# Designing a nanobody against a DUF6869 domain-containing protein

The target is a DUF6869 domain-containing protein from Arenicella xantha.

Target sequence: MAYAEGVEHDPSNEAIQEFIDVTYDEPEISWKAILEIMSRGPNERVIGALSAGPLEDIIHYHGDAFIERIEEQARNDPSFRHLLGGVWRGGSIEIWNRVIKARNYKSW

Starting nanobody, numbered sequentially along the chain: DVQLQESGGGLVQAGGSLRLSCAASGSISSFFRTGWWRQAPGKEREFVARINIFGRPTLADSVKGRFTISIDSAENTLALQMNRLKPEDTAVYYCFAWDGTMYWGQGTQVTVSS

Computed backbone of the complex, before any changes:
């Protein structure tokens, strides 16, 4: 996404705020944006923001719609498994248990 | 260096209300999560509420419907409005903030008398 590219040469906070402005309440857009940003090898501050904001929101409020995609992405992408480690407990217990398993029970 | 300072604790009768505030040395909106934990004597620290980078709250089941968490941009503070307080809510309440690193305040005592 164009906003993600701007993030990598600028302070993390500005890029995070622009991401929020574009993706708020839009889980399908958030999902695509997360994957695009992760593909560019973001720094730990961006990874923290993605996990605490849009990814956690998807898991907690849209988990039924995304859990199979989350599991498949985690199977195929070690950086995405790492990203899942920053998500805090919430949402339905059934979805949460599947997320924990998908990240190999690792958190940071 | 991030510093967090709680205020608004005190003694209140059961059924009453208190509003806790947490001030940060930097902009409170720059954290990815901010919130509150509490600890009663002899018990483990217990999650109370948090607000994430989207401004979305998460509250513990024990306080849903009674407590509200918010950010006051004008005052640069995190607030916890606590209504219909019970003796079980008696604890030291700790503000926290997280931006990849966890920061804690020093705590404020809340005592609910029956």
């Amino acid at each position: 996404m164009a906003y993600a590219e701007g993030v990598e040469h600028d302070p993390s906070n500005e890029a995070i705020q622009e991401f929020i402005d574009v993706t708020y309440d839009e889980p399908e857009i958030s999902w695509k944006a997360i994957l695009e940003i992760m593909s560019r090898g973001p720094n730990e501050r961006v990874i923290g923001a993605l996990s605490a904001g849009p990814l956690e929101d998807i898991i907690h409020y849209h988990g039924d719609a995304f859990i199979e995609r989350i599991e498949e992405q985690a199977r195929n992408d070690p950086s995405f498994r790492h990203l899942l480690g920053g998500v805090w407990r919430g949402g339905s217990i059934e979805i949460w248990n599947r997320v924990i398993k998908a990240r190999n029970y690792k958190s940071w | 260096d991030v510093q967090l300072q709680e205020s608004g604790g005190g003694l209140v009768q059961a059924g009453g209300s208190l509003r806790l505030s947490c001030a940060a040395s930097g902009s409170i909106s720059s954290f990815f999560r901010t919130g509150w934990w509490r600890q009663a004597p002899g018990k483990e620290r217990e999650f109370v509420a948090r607000i994430n980078i989207f401004g979305r709250p998460t509250l513990a089941d024990s306080v849903k419907g009674r407590f509200t968490i918010s950010i006051d941009s004008a005052e640069n503070t995190l607030a916890l409005q606590m209504n219909r307080l019970k003796p079980e809510d008696t604890a030291v309440y700790y503000c926290f903030a997280w931006d990849g690193t966890m920061y804690w305040g020093q705590g404020t005592q809340v005592t609910v008398s029956s």

Every structure here is predicted, and each verdict on binding is computed from those structures rather than measured.

## 1. G55R and T58L

What do G55R and T58L do in the binder's CDR2? The variant is predicted to bind better and becomes the template, the design that is edited until another surpasses it. Leu58 brushes target His60 and Tyr61, where threonine made no lasting contact, and binder Asn52 gains a hydrogen bond to target Asp57. Position 55 has no stable partner before or after, but neither replacement can be credited alone.

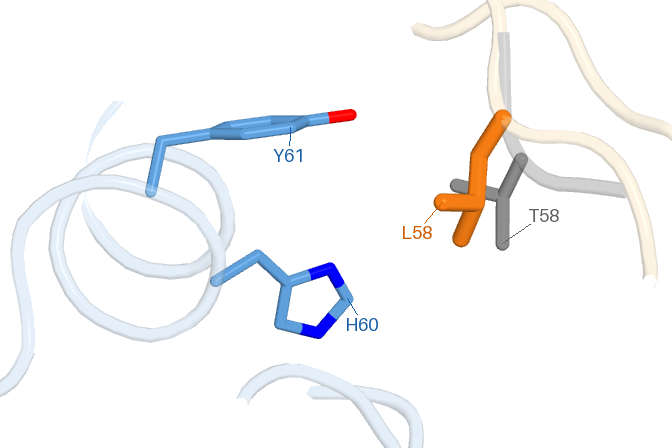
T58L, with the old side chain gray, the new one orange, and target His60 and Tyr61 blue. Each close-up shows one of several predicted models, with close polar atoms joined by dashes; the discussion ignores those that don't recur across predictions.

## 2. R33S and I53L

How does the template respond to R33S and I53L? It is predicted to bind far worse, with no reliable placement on the target. Binder Arg33 had a salt bridge to target Glu56, a hydrogen bond to the Gly86 backbone and packing against Ala52 and Trp88. Serine is probably too short for this, although leucine may also disturb Ile53's fit against target Ile20 and Gly53.

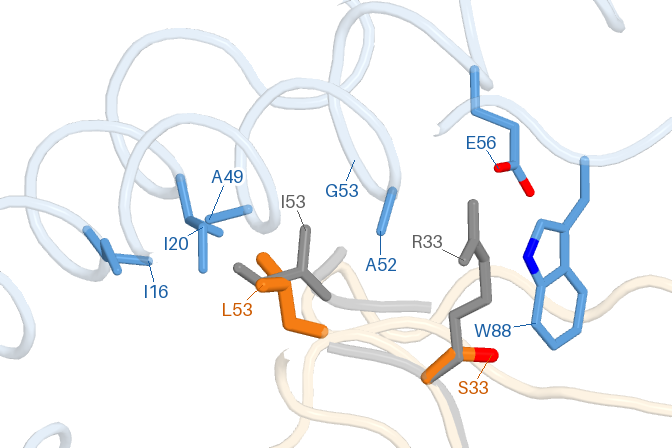
R33S and I53L laid onto the template's pose, near target Ile20, Glu56 and Trp88.

## 3. R50N and Y103F

What follows from R50N with Y103F? Predicted binding is worse. Binder Arg50 paired with target Glu56, whereas neutral Asn50 only grazes Glu56 and Trp88, and the nanobody shifts. Binder position 103 makes no lasting contact either way, so the lost charge pair is the likelier cause.

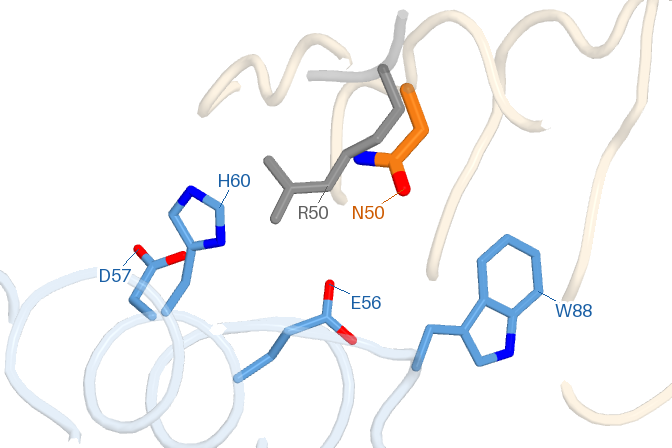
R50N beside target Glu56 and Trp88.

## 4. F32S and T101W

Do F32S and T101W help or hurt? This variant is predicted to bind far worse and cannot be placed confidently. Small, polar serine probably cannot replace binder Phe32's packing against target Arg45, Gly48 and Ala49. Bulk at binder position 101, previously without a steady partner, could also interfere.

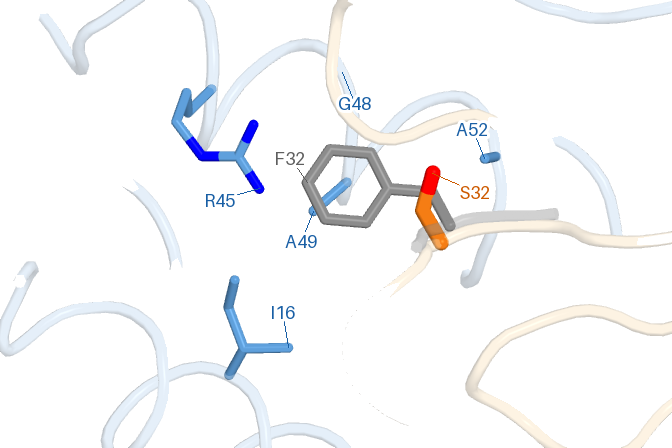
F32S laid onto the template's pose, near target Arg45, Gly48 and Ala49.

## 5. P57I and W98F

What happens with P57I and W98F? The nanobody is predicted to bind far worse. Binder position 57 keeps its backbone hydrogen bond to target Tyr61. In CDR3, Trp98 lay against target Ala52, Trp88 and Trp108, while Phe98 scarcely reaches Trp88, suggesting that this patch needs the larger ring.

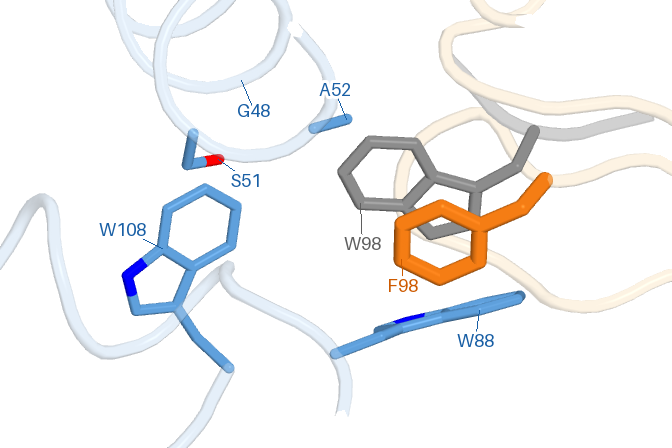
W98F beside target Ala52, Trp88 and Trp108.

## 6. R50K and Y103F

How does R50K fare alongside Y103F? The pair is predicted to bind far worse. Lys50 keeps the salt bridge to target Glu56, but binder Asn52, Phe54 and Arg56 each lose a contact. Positive charge alone seems insufficient, and arginine's broad tip may help position CDR2.

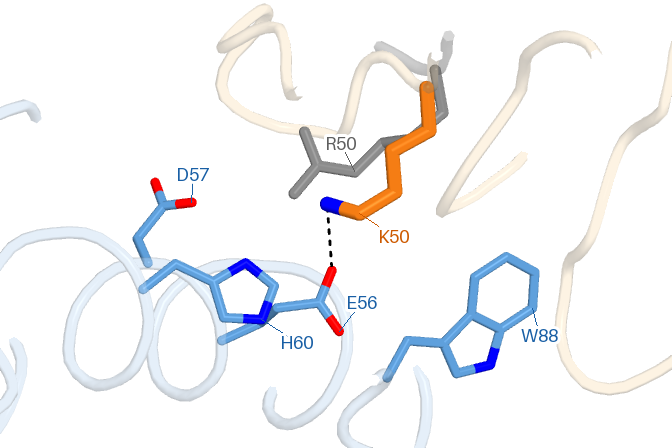
R50K beside target Glu56 and Asp57.

## 7. I53L and L58D

What about I53L with L58D? Binding is predicted to be far worse, and no dependable pose emerges. Leucine branches differently from the isoleucine that rested on target Ile20, while aspartate would put negative charge near target His60, on an already acidic helix. Either could be responsible.

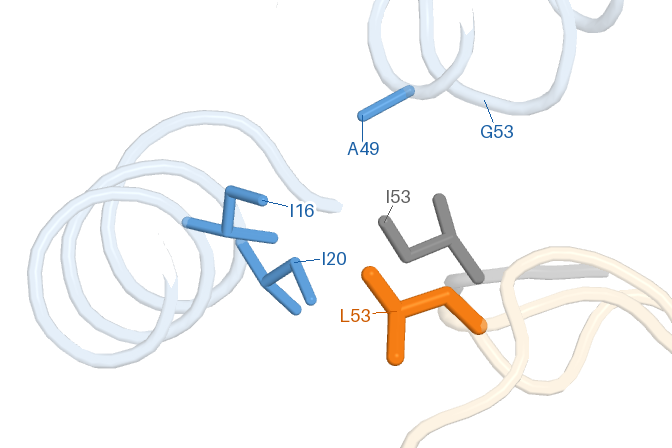
I53L laid onto the template's pose, near target Ile20 and Gly53.

## 8. R33Q and L58F

Where do R33Q and L58F lead? The variant is predicted to bind worse. Phe58 rests against target Tyr61 and Gln33 still meets target Trp88, but arginine's links to Glu56 and Gly86 disappear and the pose moves. The added aromatic packing apparently does not compensate.

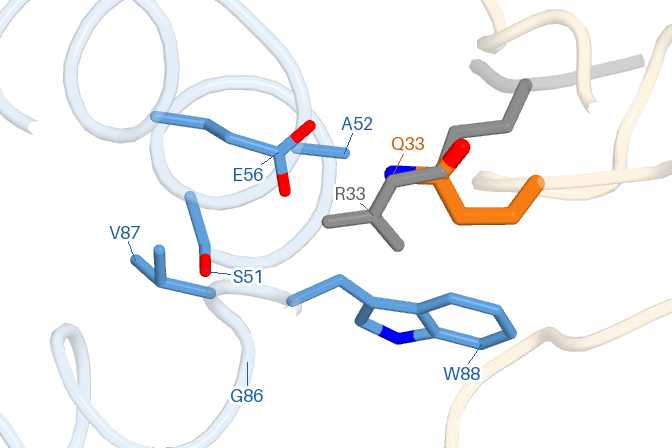
R33Q beside target Glu56, Gly86 and Trp88.

## 9. S27D and N52Q

What is the effect of S27D and N52Q? Predicted binding becomes far worse. Binder position 27 remains without a stable contact. The longer Gln52 hydrogen-bonds to target Glu56 instead of Asp57, the pose shifts, and binder Arg50 loses its bridge to Glu56, possibly through competition for that carboxylate.

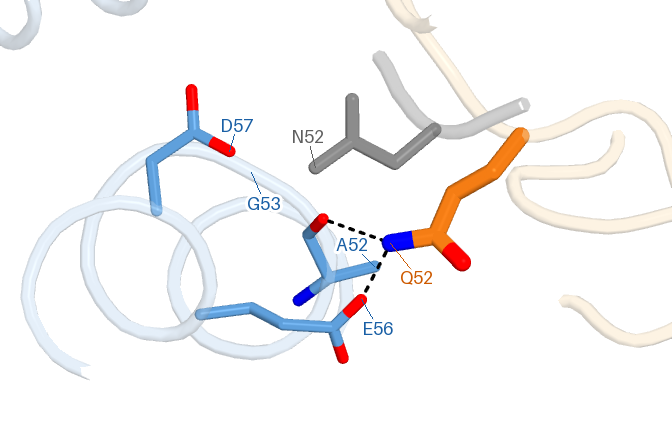
N52Q beside target Ala52, Glu56 and Asp57.

## 10. F32L and R33V

How do the CDR1 replacements F32L and R33V perform together? The result is predicted to bind far worse, with its placement uncertain. Valine cannot reproduce arginine's salt bridge to target Glu56, a plausible cause, though the effect of the smaller Leu32 cannot be separated.

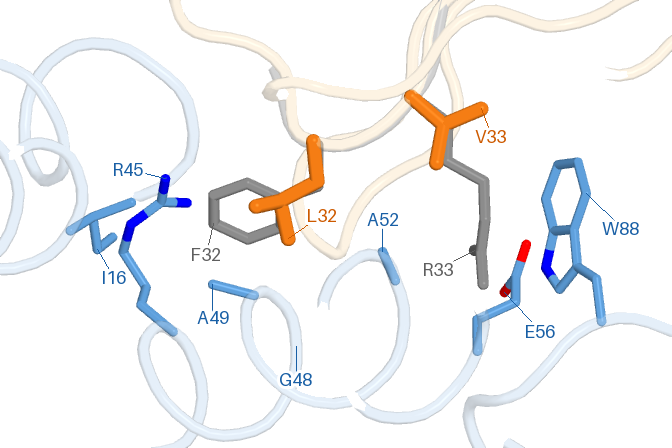
F32L and R33V laid onto the template's pose, near target Ala49, Glu56 and Trp88.

## 11. I53Y and F54W

What comes of enlarging two CDR2 residues with I53Y and F54W? The variant is predicted to bind better and becomes the template. Tyr53 keeps isoleucine's contacts and adds packing and a hydrogen bond to the backbone at target Ala49. Trp54 retains target Ile20, Tyr24, Gly53 and Pro54, though not Asp57, whose salt bridge passes from binder Arg56 to Arg50. The added contacts may explain the gain.

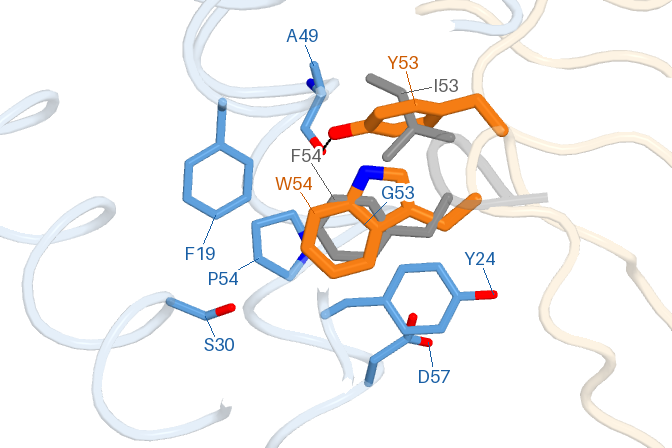
I53Y and F54W beside target Tyr24, Ala49, Gly53 and Pro54.

## 12. F32L and W54F

What if F32L is combined with the reversal W54F? This variant is predicted to bind better, so both replacements enter the template. Phe54 keeps tryptophan's partners and adds target Gln17 and Ala49. Leu32 covers target Gly48 and Ala49 but leaves Glu5 and Arg45, while the binder's Ser30 backbone bonds to Arg45 and its Trp37 reaches target Trp88. The smaller side chains may let the surfaces settle together.

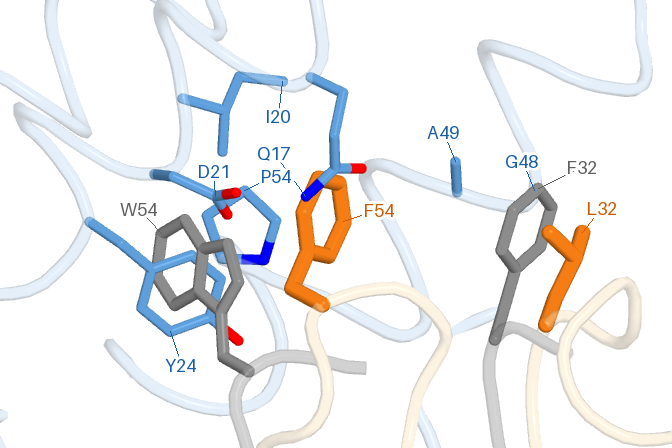
F32L and W54F beside target Gln17, Ile20, Tyr24, Gly48 and Ala49.

## 13. R33K and R56S

How does this template take R33K and R56S? It is predicted to bind far worse. Lys33 preserves arginine's contacts, whereas Ser56 trades packing on target Tyr24 and a salt bridge to Asp25 for a hydrogen bond to Asp57. That points toward position 56, but binder Trp37 and Phe47 also leave target Trp88, so lysine is not cleared.

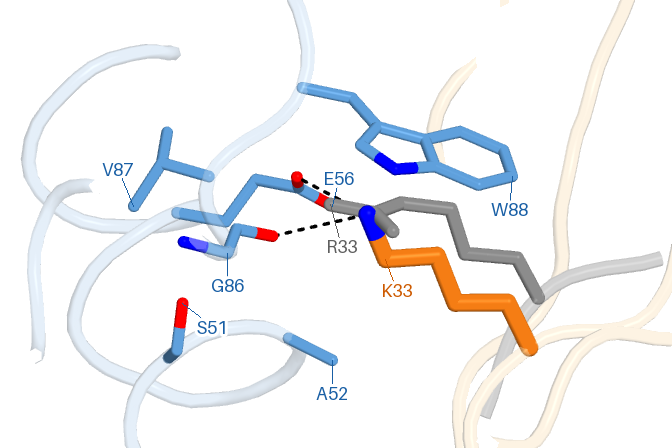
R33K beside target Glu56, Gly86 and Trp88.

## 14. S30D and L32F

What do S30D and L32F change? They make predicted binding far worse. Asp30 might seem a partner for target Arg45, yet it only skims that residue, and serine's backbone hydrogen bond is gone. Phe32 leans on Arg45 again, perhaps at that bond's expense, though these modest changes do not fully explain so large a drop.

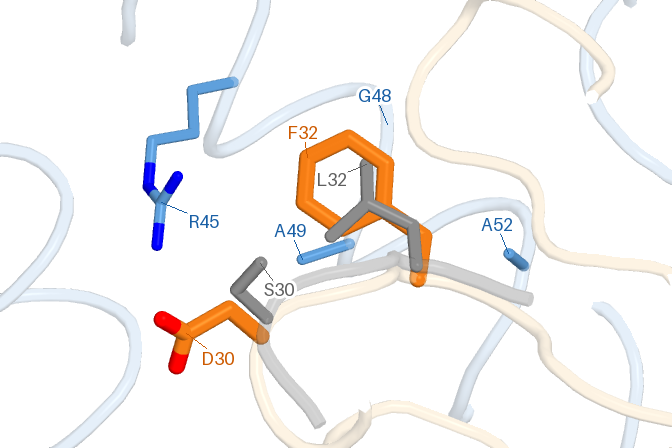
S30D and L32F beside target Arg45, Gly48 and Ala49.

## 15. F54Y and L58I

Which way do F54Y and L58I move the design? It is predicted to bind far worse. The pose shifts, Tyr54 retains only target Gln17 from phenylalanine's broad patch, and Ile58 meets target His60 more loosely than leucine did. The added hydroxyl may be hard to bury in that largely nonpolar patch.

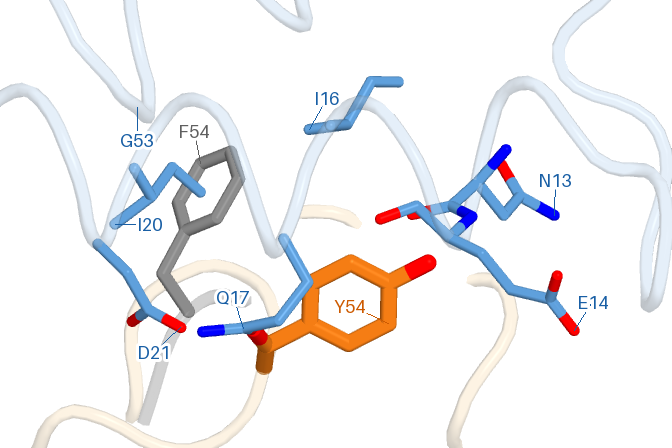
F54Y beside target Gln17, Ile20 and Gly53.

## 16. R33Y and Y53F

What results from R33Y with Y53F? The variant is predicted to bind far worse and has no trustworthy pose. Tyr33 lacks the charge that paired with target Glu56. Binder Tyr53, which rests on target Gln17 in the template, also loses its hydroxyl, so the cause may be shared.

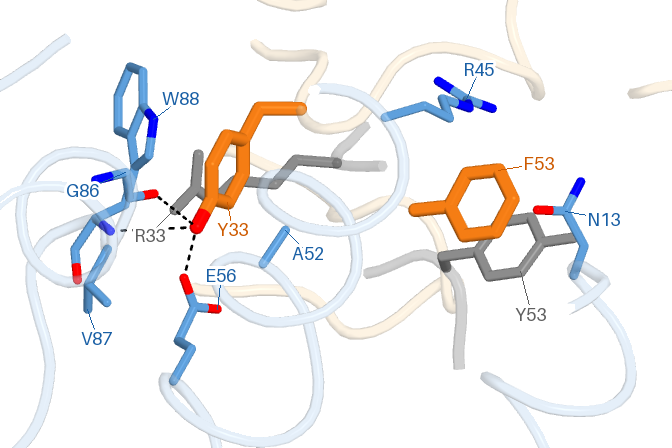
R33Y and Y53F with target Asn13, Glu56 and Trp88.

## 17. R33F and L58F

How do R33F and L58F compare with the template? Predicted binding is far worse, with no convincing placement. Phe58 was compatible with a bound pose in variant 8, on an earlier template, so suspicion falls mainly on putting a nonpolar ring where binder Arg33 engaged target Glu56 and Gly86.

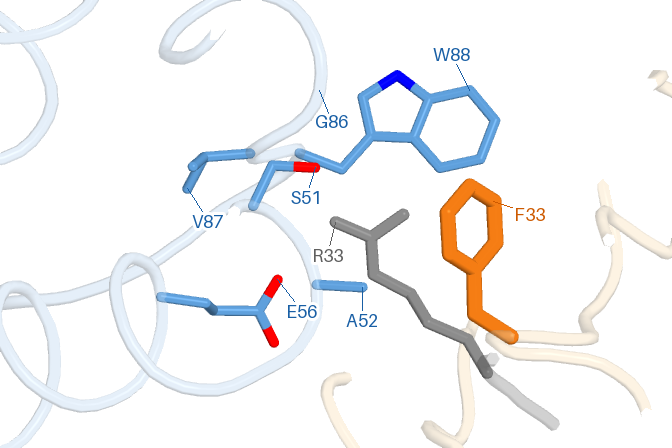
R33F with target Glu56, Gly86 and Trp88.

## The resulting design and what the target favors

Variant 12 is the best overall and is predicted to bind far better than the start. It carries F32L, I53Y, G55R and T58L.

Final sequence: DVQLQESGGGLVQAGGSLRLSCAASGSISSFLRTGWWRQAPGKEREFVARINYFRRPLLADSVKGRFTISIDSAENTLALQMNRLKPEDTAVYYCFAWDGTMYWGQGTQVTVSS

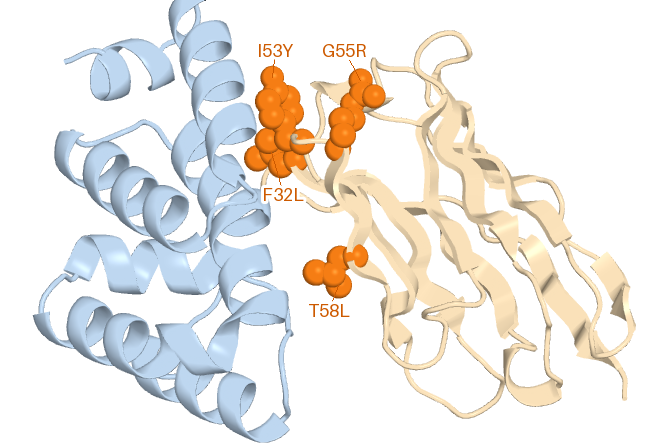
The final complex, with the target pale blue, the binder pale orange and side chains that differ from the start as orange spheres.

The predictions favor binder arginines facing the target's acidic residues: Arg33 at Glu56, Arg50 at Glu56 and Asp57, and Arg56 at Asp25. They also favor hydrophobic cover for target Trp88, supplied by binder Trp98 with Trp37, Phe47, Phe96 and Met102, and a nonpolar ring, binder Phe54, against target Ile20, Tyr24 and Pro54. Around these, the preferred binder has Leu32 over target Gly48 and Ala49, a short amide at Asn52, Tyr53 against target Gln17, Leu58 against target His60, and a Ser30 backbone bond to target Arg45.

Because replacements came in pairs, individual preferences remain inferences. The predictions argue against replacing those arginines, even with lysine, shrinking Trp98, lengthening Asn52, adding a hydroxyl to Phe54, or placing serine at binder position 32 or aspartate at 30 or 58.